# Mutating a minibinder against a Bacillaceae ABM domain-containing protein

The target is an ABM domain-containing protein from Bacillaceae.

Target sequence: MFVVNASFETEKKFEERLKQKAKKNKTEIEEAKGNLSFECWKKDSADKVEYIFVSKWEEKQFFQAWISREEHVNEHKEANKKKTKAFSEAMEIKKTLRFYEAVEEDILS

Starting binder sequence: SEEDRRLAREIVRLGRRLARESKNPEYFFLDPPPELMNLMLRLPAATHEATFTYVPKKGKERFRLEVKLPGENQ

This is the structural model for those sequences.
Amino acid sequence: MFVVNASFETEKKFEERLKQKAKKNKTEIEEAKGNLSFECWKKDSADKVEYIFVSKWEEKQFFQAWISREEHVNEHKEANKKKTKAFSEAMEIKKTLRFYEAVEEDILS
Amino acid sequence: SEEDRRLAREIVRLGRRLARESKNPEYFFLDPPPELMNLMLRLPAATHEATFTYVPKKGKERFRLEVKLPGENQ
């Protein structure tokens, strides 16, 4: 079992953008071959919000296939080419990725 | 290991190049390109974490990508 922990920390005024990303990921990940679960956790602090996306996969290769699917690659190309935004109020983001391998149950028993 | 350090440097170099090329940096940080993610996945899962920091600035954007390996606090 392969686990992906993706943490996004930003100012509270941008929380809606993280919430929309979580909704999109949930829909897409639940359809992905080899996905075991998807959870989104939230932590509020004084001036920031943190959203953590935790996804569990049967094997790392299924996560790799999901991120590399043609629909996703094309989505990146279009998003990186077409959107122009005013930068004076752009979202400040700190994203941290952590990866884990589950210890097998037969070892724990 | 030396191989992990080399790969970590390549991840950072690729991430900085792709960020400079992106016309939508907010999207880039929310959903990094598959090329970058696949390169990161070549590192052993329990041995690293990657931190992406984007600080928007009027007229010039700041991007910071760090890959932290075990025992690496330099």

All structures and binding effects here are computed predictions, not experimental measurements.

## 1. p.Tyr27Leu

Built from the starting design, the p.Tyr27Leu variant is predicted to bind about equally well. In the binder's second helix, tyrosine rests against target His76 and Ala79. The smaller leucine keeps only His76, suggesting that the aromatic ring is dispensable. The starting sequence remains the working design.

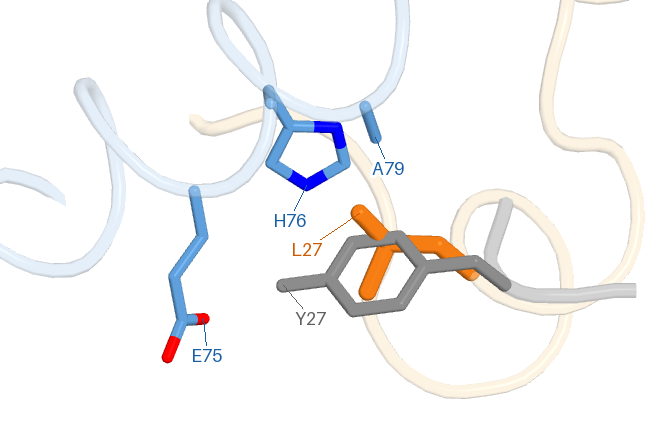
Binder mutation p.Tyr27Leu, with the old side chain gray, the new one orange, and target Glu75, His76 and Ala79 blue. The close-ups each come from a single predicted structure, whose polar contacts are dashed; the text follows the consensus of the predictions, so the two can differ.

## 2. p.Asn38Gln

Applied to the working design, p.Asn38Gln is predicted to be roughly neutral. The third-helix asparagine hydrogen-bonds to target Ser68. Glutamine, one methylene longer, keeps that bond and also reaches target Gln64 and Ile67. These additions bring no clear benefit, and asparagine stays.

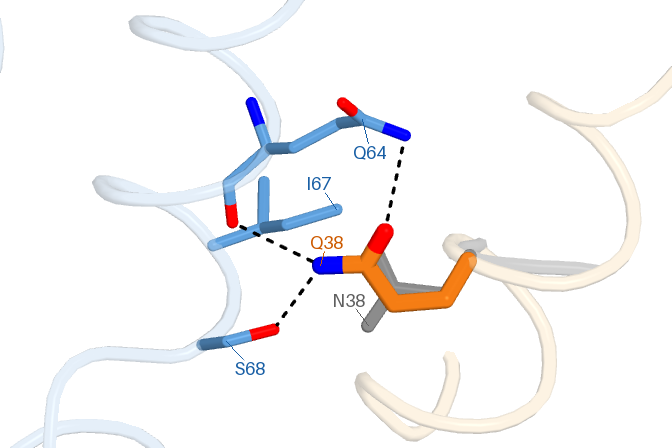
Mutation p.Asn38Gln beside target Gln64, Ile67 and Ser68.

## 3. p.Leu39Ala

For modelled binding, p.Leu39Ala is inconsequential and is not kept. Neither side chain at this third-helix position touches the target consistently, which probably explains why truncation is tolerated.

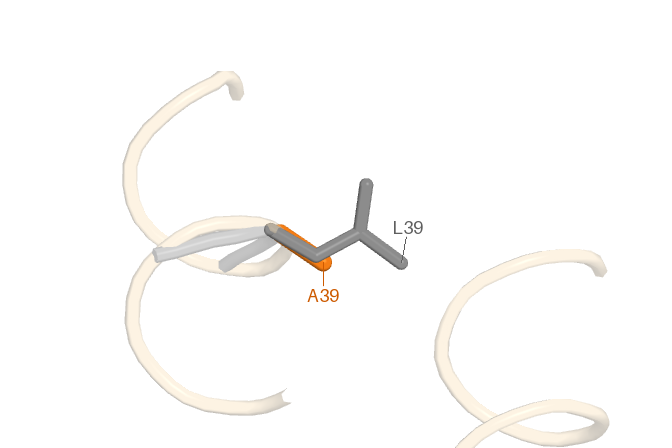
Mutation p.Leu39Ala, with no target residue close enough to draw.

## 4. p.Phe52Asp

With p.Phe52Asp, the prediction is better. Phenylalanine, in the binder's first strand, lies against target Lys95 and Leu97 and pairs its backbone with Lys95. Aspartate instead pairs with target Ile93, while its carboxylate forms a salt bridge with Lys95. The strand pairing thus shifts by two residues, apparently into a more favorable register. This variant becomes the working design.

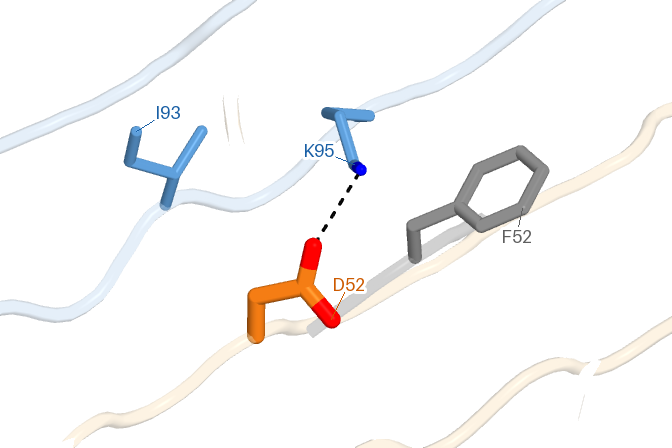
Mutation p.Phe52Asp near target Ile93 and Lys95, with the old binder overlaid on the new pose.

## 5. p.Pro44Ile

The predicted consequence of p.Pro44Ile is a large loss of binding. The loop proline contacts target Phe99, whereas the isoleucine variant cannot be placed reliably on the target. Proline's rigid ring may shape the approach to the first strand, and it stays.

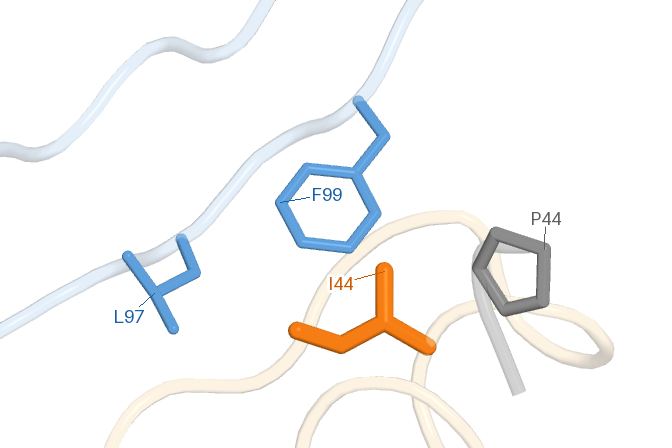
Mutation p.Pro44Ile beside target Leu97 and Phe99.

## 6. p.His48Asn/p.Asp52Tyr

Computed affinity falls with p.His48Asn/p.Asp52Tyr. Binder position 48 trades its backbone bond to target Leu97 for contact with Phe99. Tyrosine loses the salt bridge and pairs with target Lys95, as phenylalanine does. The return of the old register may explain the loss, although the two mutations are not separated. Both are discarded.

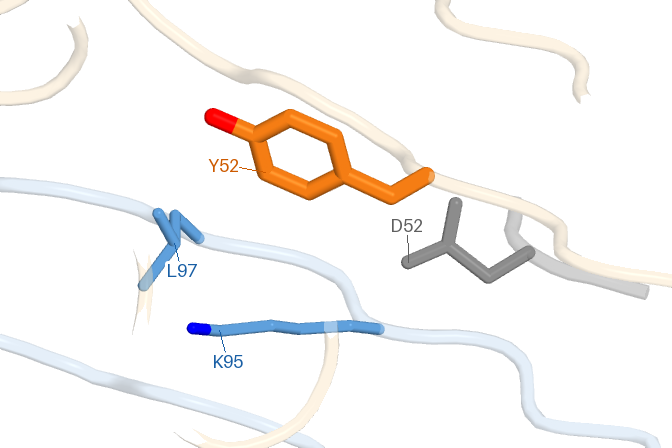
Mutation p.Asp52Tyr near target Lys95 and Leu97, with the old binder overlaid on the new pose.

## 7. p.Asn24Asp/p.His48Pro

The p.Asn24Asp/p.His48Pro variant is predicted to bind far more weakly than the working design and is dropped. It yields no dependable model of the complex. Beforehand, binder Asn24 only grazes the target, while binder His48 pairs with target Leu97. Proline lacks the amide hydrogen used in strand pairing, but the new aspartate could also be responsible.

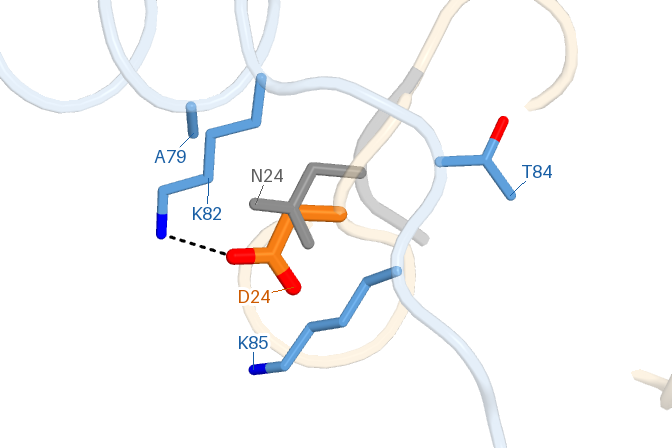
Mutation p.Asn24Asp beside target Ala79, Lys82, Thr84 and Lys85.

## 8. p.His48Phe

Applied to the working design, p.His48Phe favors predicted binding and is carried forward. Phenylalanine preserves the backbone bond to target Leu97 and adds packing against Leu97 and Phe99. Its nonpolar ring plausibly suits this hydrophobic patch better than histidine's polar one.

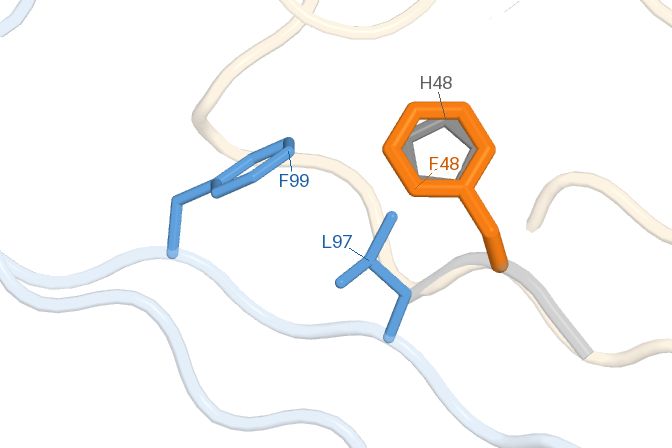
Mutation p.His48Phe beside target Leu97 and Phe99.

## 9. p.Tyr27Leu/p.Pro70Asp

For modelled binding, p.Tyr27Leu/p.Pro70Asp is beneficial, and both mutations are kept. Leucine stays against target Glu75 and His76 but loses tyrosine's hydrogen bond to Glu75 and contact with Ala79. Binder loop position 70 has no lasting target contact in either form. Leucine alone is neutral in the starting background, and these contacts do not explain the pair's gain.

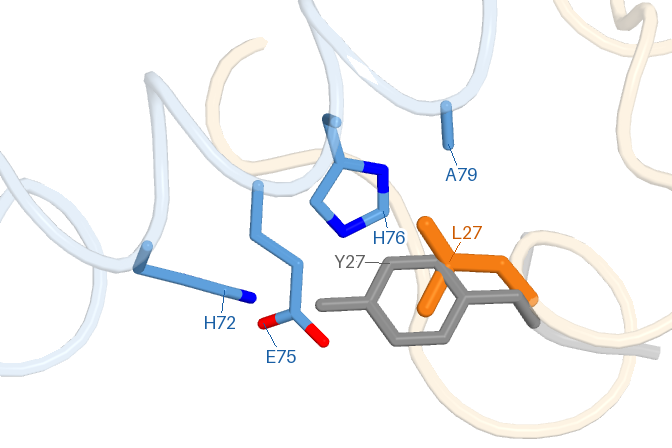
Mutation p.Tyr27Leu beside target His72, Glu75, His76 and Ala79.

## 10. p.Asp31Leu/p.Ala50Leu

With p.Asp31Leu/p.Ala50Leu, the prediction is about the same. At binder loop position 31, leucine removes a negative charge near target Glu75 and reaches Phe8, but sacrifices a hydrogen bond to His72. Binder Leu50 keeps alanine's backbone bond to target Lys95 and adds packing there. Gains and losses may cancel, and neither mutation is kept.

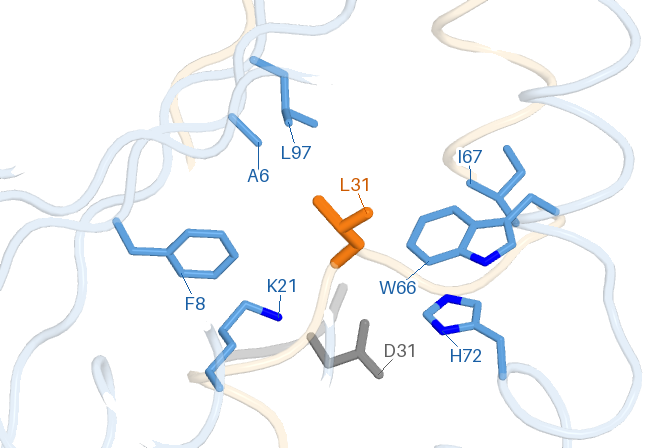
Mutation p.Asp31Leu among target residues including Phe8, Lys21 and His72.

## 11. p.Lys23Glu

The predicted consequence of p.Lys23Glu is weaker binding, so lysine stays. The backbone of this loop lysine hydrogen-bonds to target Asn80 and Thr84, whereas glutamate only brushes them. Although target lysines lie nearby, the negative charge apparently cannot compensate for the lost bonds.

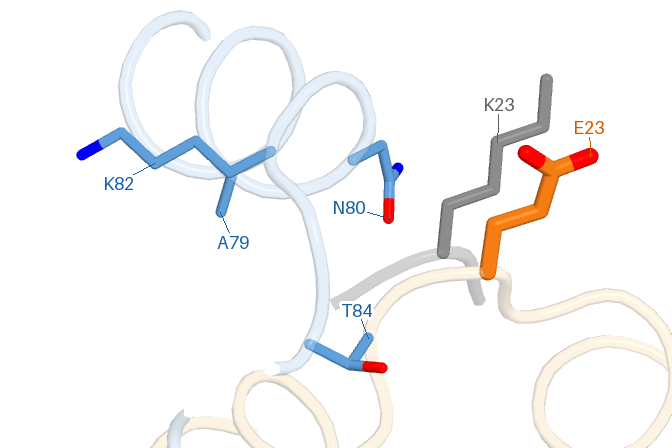
Mutation p.Lys23Glu beside target Ala79, Asn80, Lys82 and Thr84.

## 12. p.Asn24Leu

Computed affinity drops sharply with p.Asn24Leu, which is discarded. The loop asparagine touches target Ala79, while the leucine variant has no reliable bound arrangement. That modest contact hardly explains the loss, so asparagine may instead support the loop's shape.

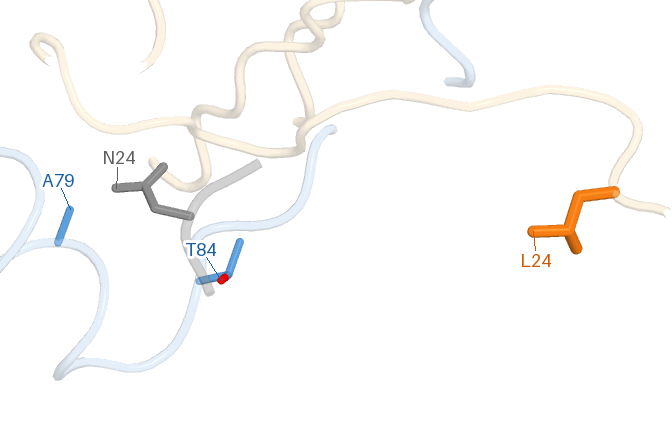
Mutation p.Asn24Leu near target Ala79 and Thr84, with the variant overlaid on the earlier pose.

## 13. p.Lys23Arg/p.Phe29Val

The p.Lys23Arg/p.Phe29Val variant is predicted to be the weaker binder and is not kept. Arginine retains the charge and much of lysine's interaction but loses backbone pairing with target Thr84. In the second helix, valine touches target Ile93 as phenylalanine does, though it is smaller and less suited to helices. Either mutation could be responsible.

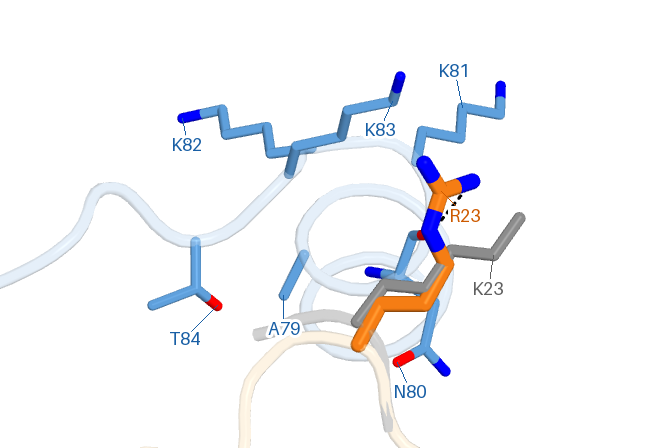
Mutation p.Lys23Arg beside target Ala79 through Thr84.

## 14. p.Leu39Ala/p.Pro56Lys

Applied to the working design, p.Leu39Ala/p.Pro56Lys favors predicted binding, and both mutations are adopted. Binder position 39 still makes no steady contact, and Lys56 gives up the loop proline's contacts with target Glu89 and Ala90. Backbone pairing with target Met91 passes from binder Tyr54 to Thr53, and Tyr54 gains target Ile93. Removing proline may let the loop resettle, but alanine, though neutral alone earlier, may contribute.

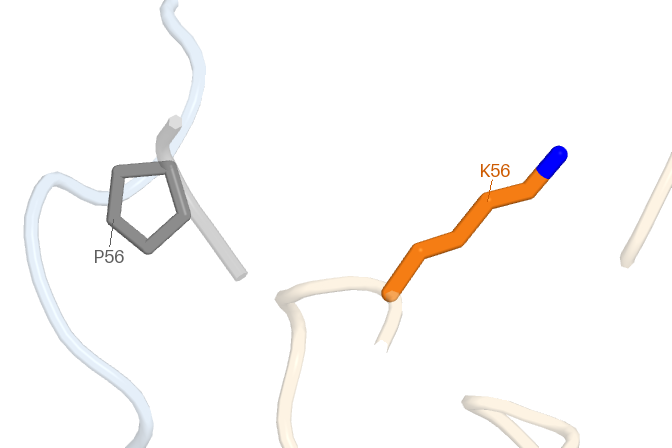
Mutation p.Pro56Lys, with the old binder overlaid on the new pose and no target residue close enough to draw.

## 15. p.Val55Trp

For modelled binding, p.Val55Trp is harmful. The loop valine nestles against target Phe87, Glu89 and Ala90, whereas tryptophan finds no steady partner. The indole is probably too bulky for this site, and valine stays.

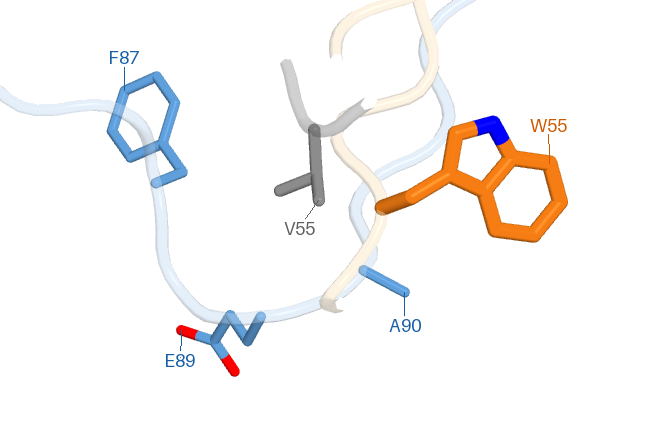
Mutation p.Val55Trp beside target Phe87, Glu89 and Ala90.

## 16. p.Thr53Ile

With p.Thr53Ile, the prediction is far worse. Threonine's backbone bond to target Met91 gives way to packing against Glu92, and binder Phe29 loses target Phe8 and Lys94. The larger, nonpolar side chain appears to disturb the pairing just beyond the strand. Threonine is retained.

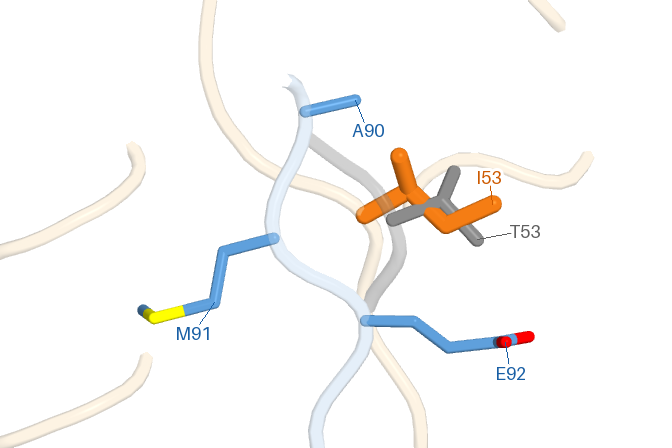
Mutation p.Thr53Ile beside target Ala90, Met91 and Glu92.

## 17. p.Asp52Phe

The predicted consequence of the reversion p.Asp52Phe is a large loss, so aspartate stays. Phenylalanine regains packing against target Lys95 and Leu97, but its backbone partner switches from Ile93 back to Lys95. Both aromatic residues tried here adopt this register, suggesting that strand alignment outweighs their packing.

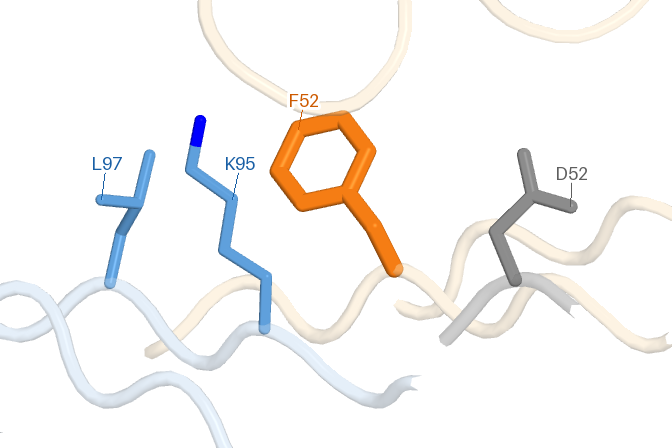
Mutation p.Asp52Phe near target Lys95 and Leu97, with the old binder overlaid on the new pose.

## 18. p.Lys23Gly/p.Pro34Gln

Computed affinity falls steeply with p.Lys23Gly/p.Pro34Gln, and neither is kept. Glycine loses lysine's hold on target Asn80 and Lys82 through Thr84. In the third helix, proline contacts target Ile67, Ser68, His72 and Val73, of which glutamine keeps only Ser68. Two patches erode together, so their contributions cannot be separated.

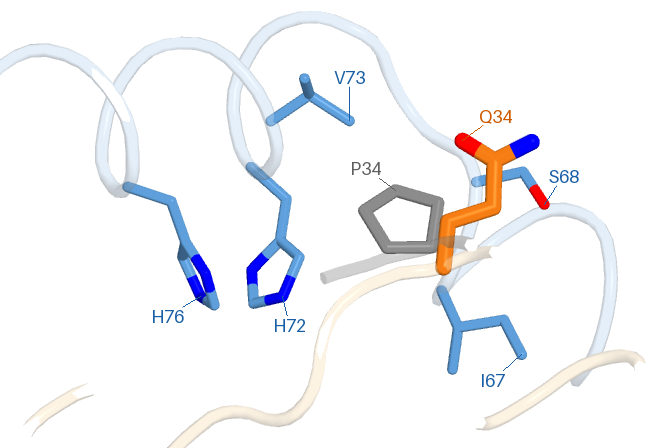
Mutation p.Pro34Gln beside target Ile67, Ser68, His72, Val73 and His76.

## What the target wants from a binder

The best design is variant 14, which carries p.Tyr27Leu/p.Leu39Ala/p.His48Phe/p.Phe52Asp/p.Pro56Lys/p.Pro70Asp. It is predicted to bind far better than the start, with a confidently modelled interface.

Final binder sequence: SEEDRRLAREIVRLGRRLARESKNPELFFLDPPPELMNAMLRLPAATFEATDTYVKKKGKERFRLEVKLDGENQ

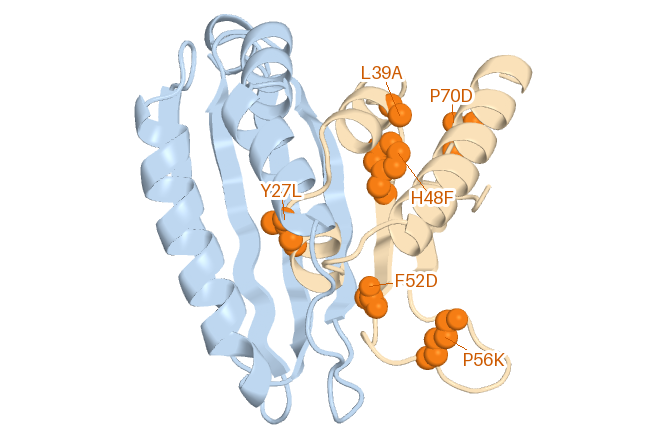
The final complex, with the target pale blue, the binder pale orange, and side chains that differ from the start as orange spheres.

The predictions favor backbone pairing of binder positions 48, 50, 52 and 53 with target Leu97, Lys95, Ile93 and Met91, respectively. Along this stretch they prefer hydrophobic phenylalanine at 48, aspartate at 52 and small, polar threonine at 53, followed by compact valine at 55.

Elsewhere they favor keeping binder Lys23 against target Asn80 and Thr84, along with binder loop residues Asn24 and Pro44. Nonpolar binder Pro34, Met37 and Leu41 cover the target surface around Phe63 and Ile67, while binder Phe29 and Leu30 meet target Phe8, although none of these is tested alone.

The predictions argue against aromatics at binder position 52, glutamate at 23, tryptophan at 55, and large aliphatic replacements at 24, 44 and 53.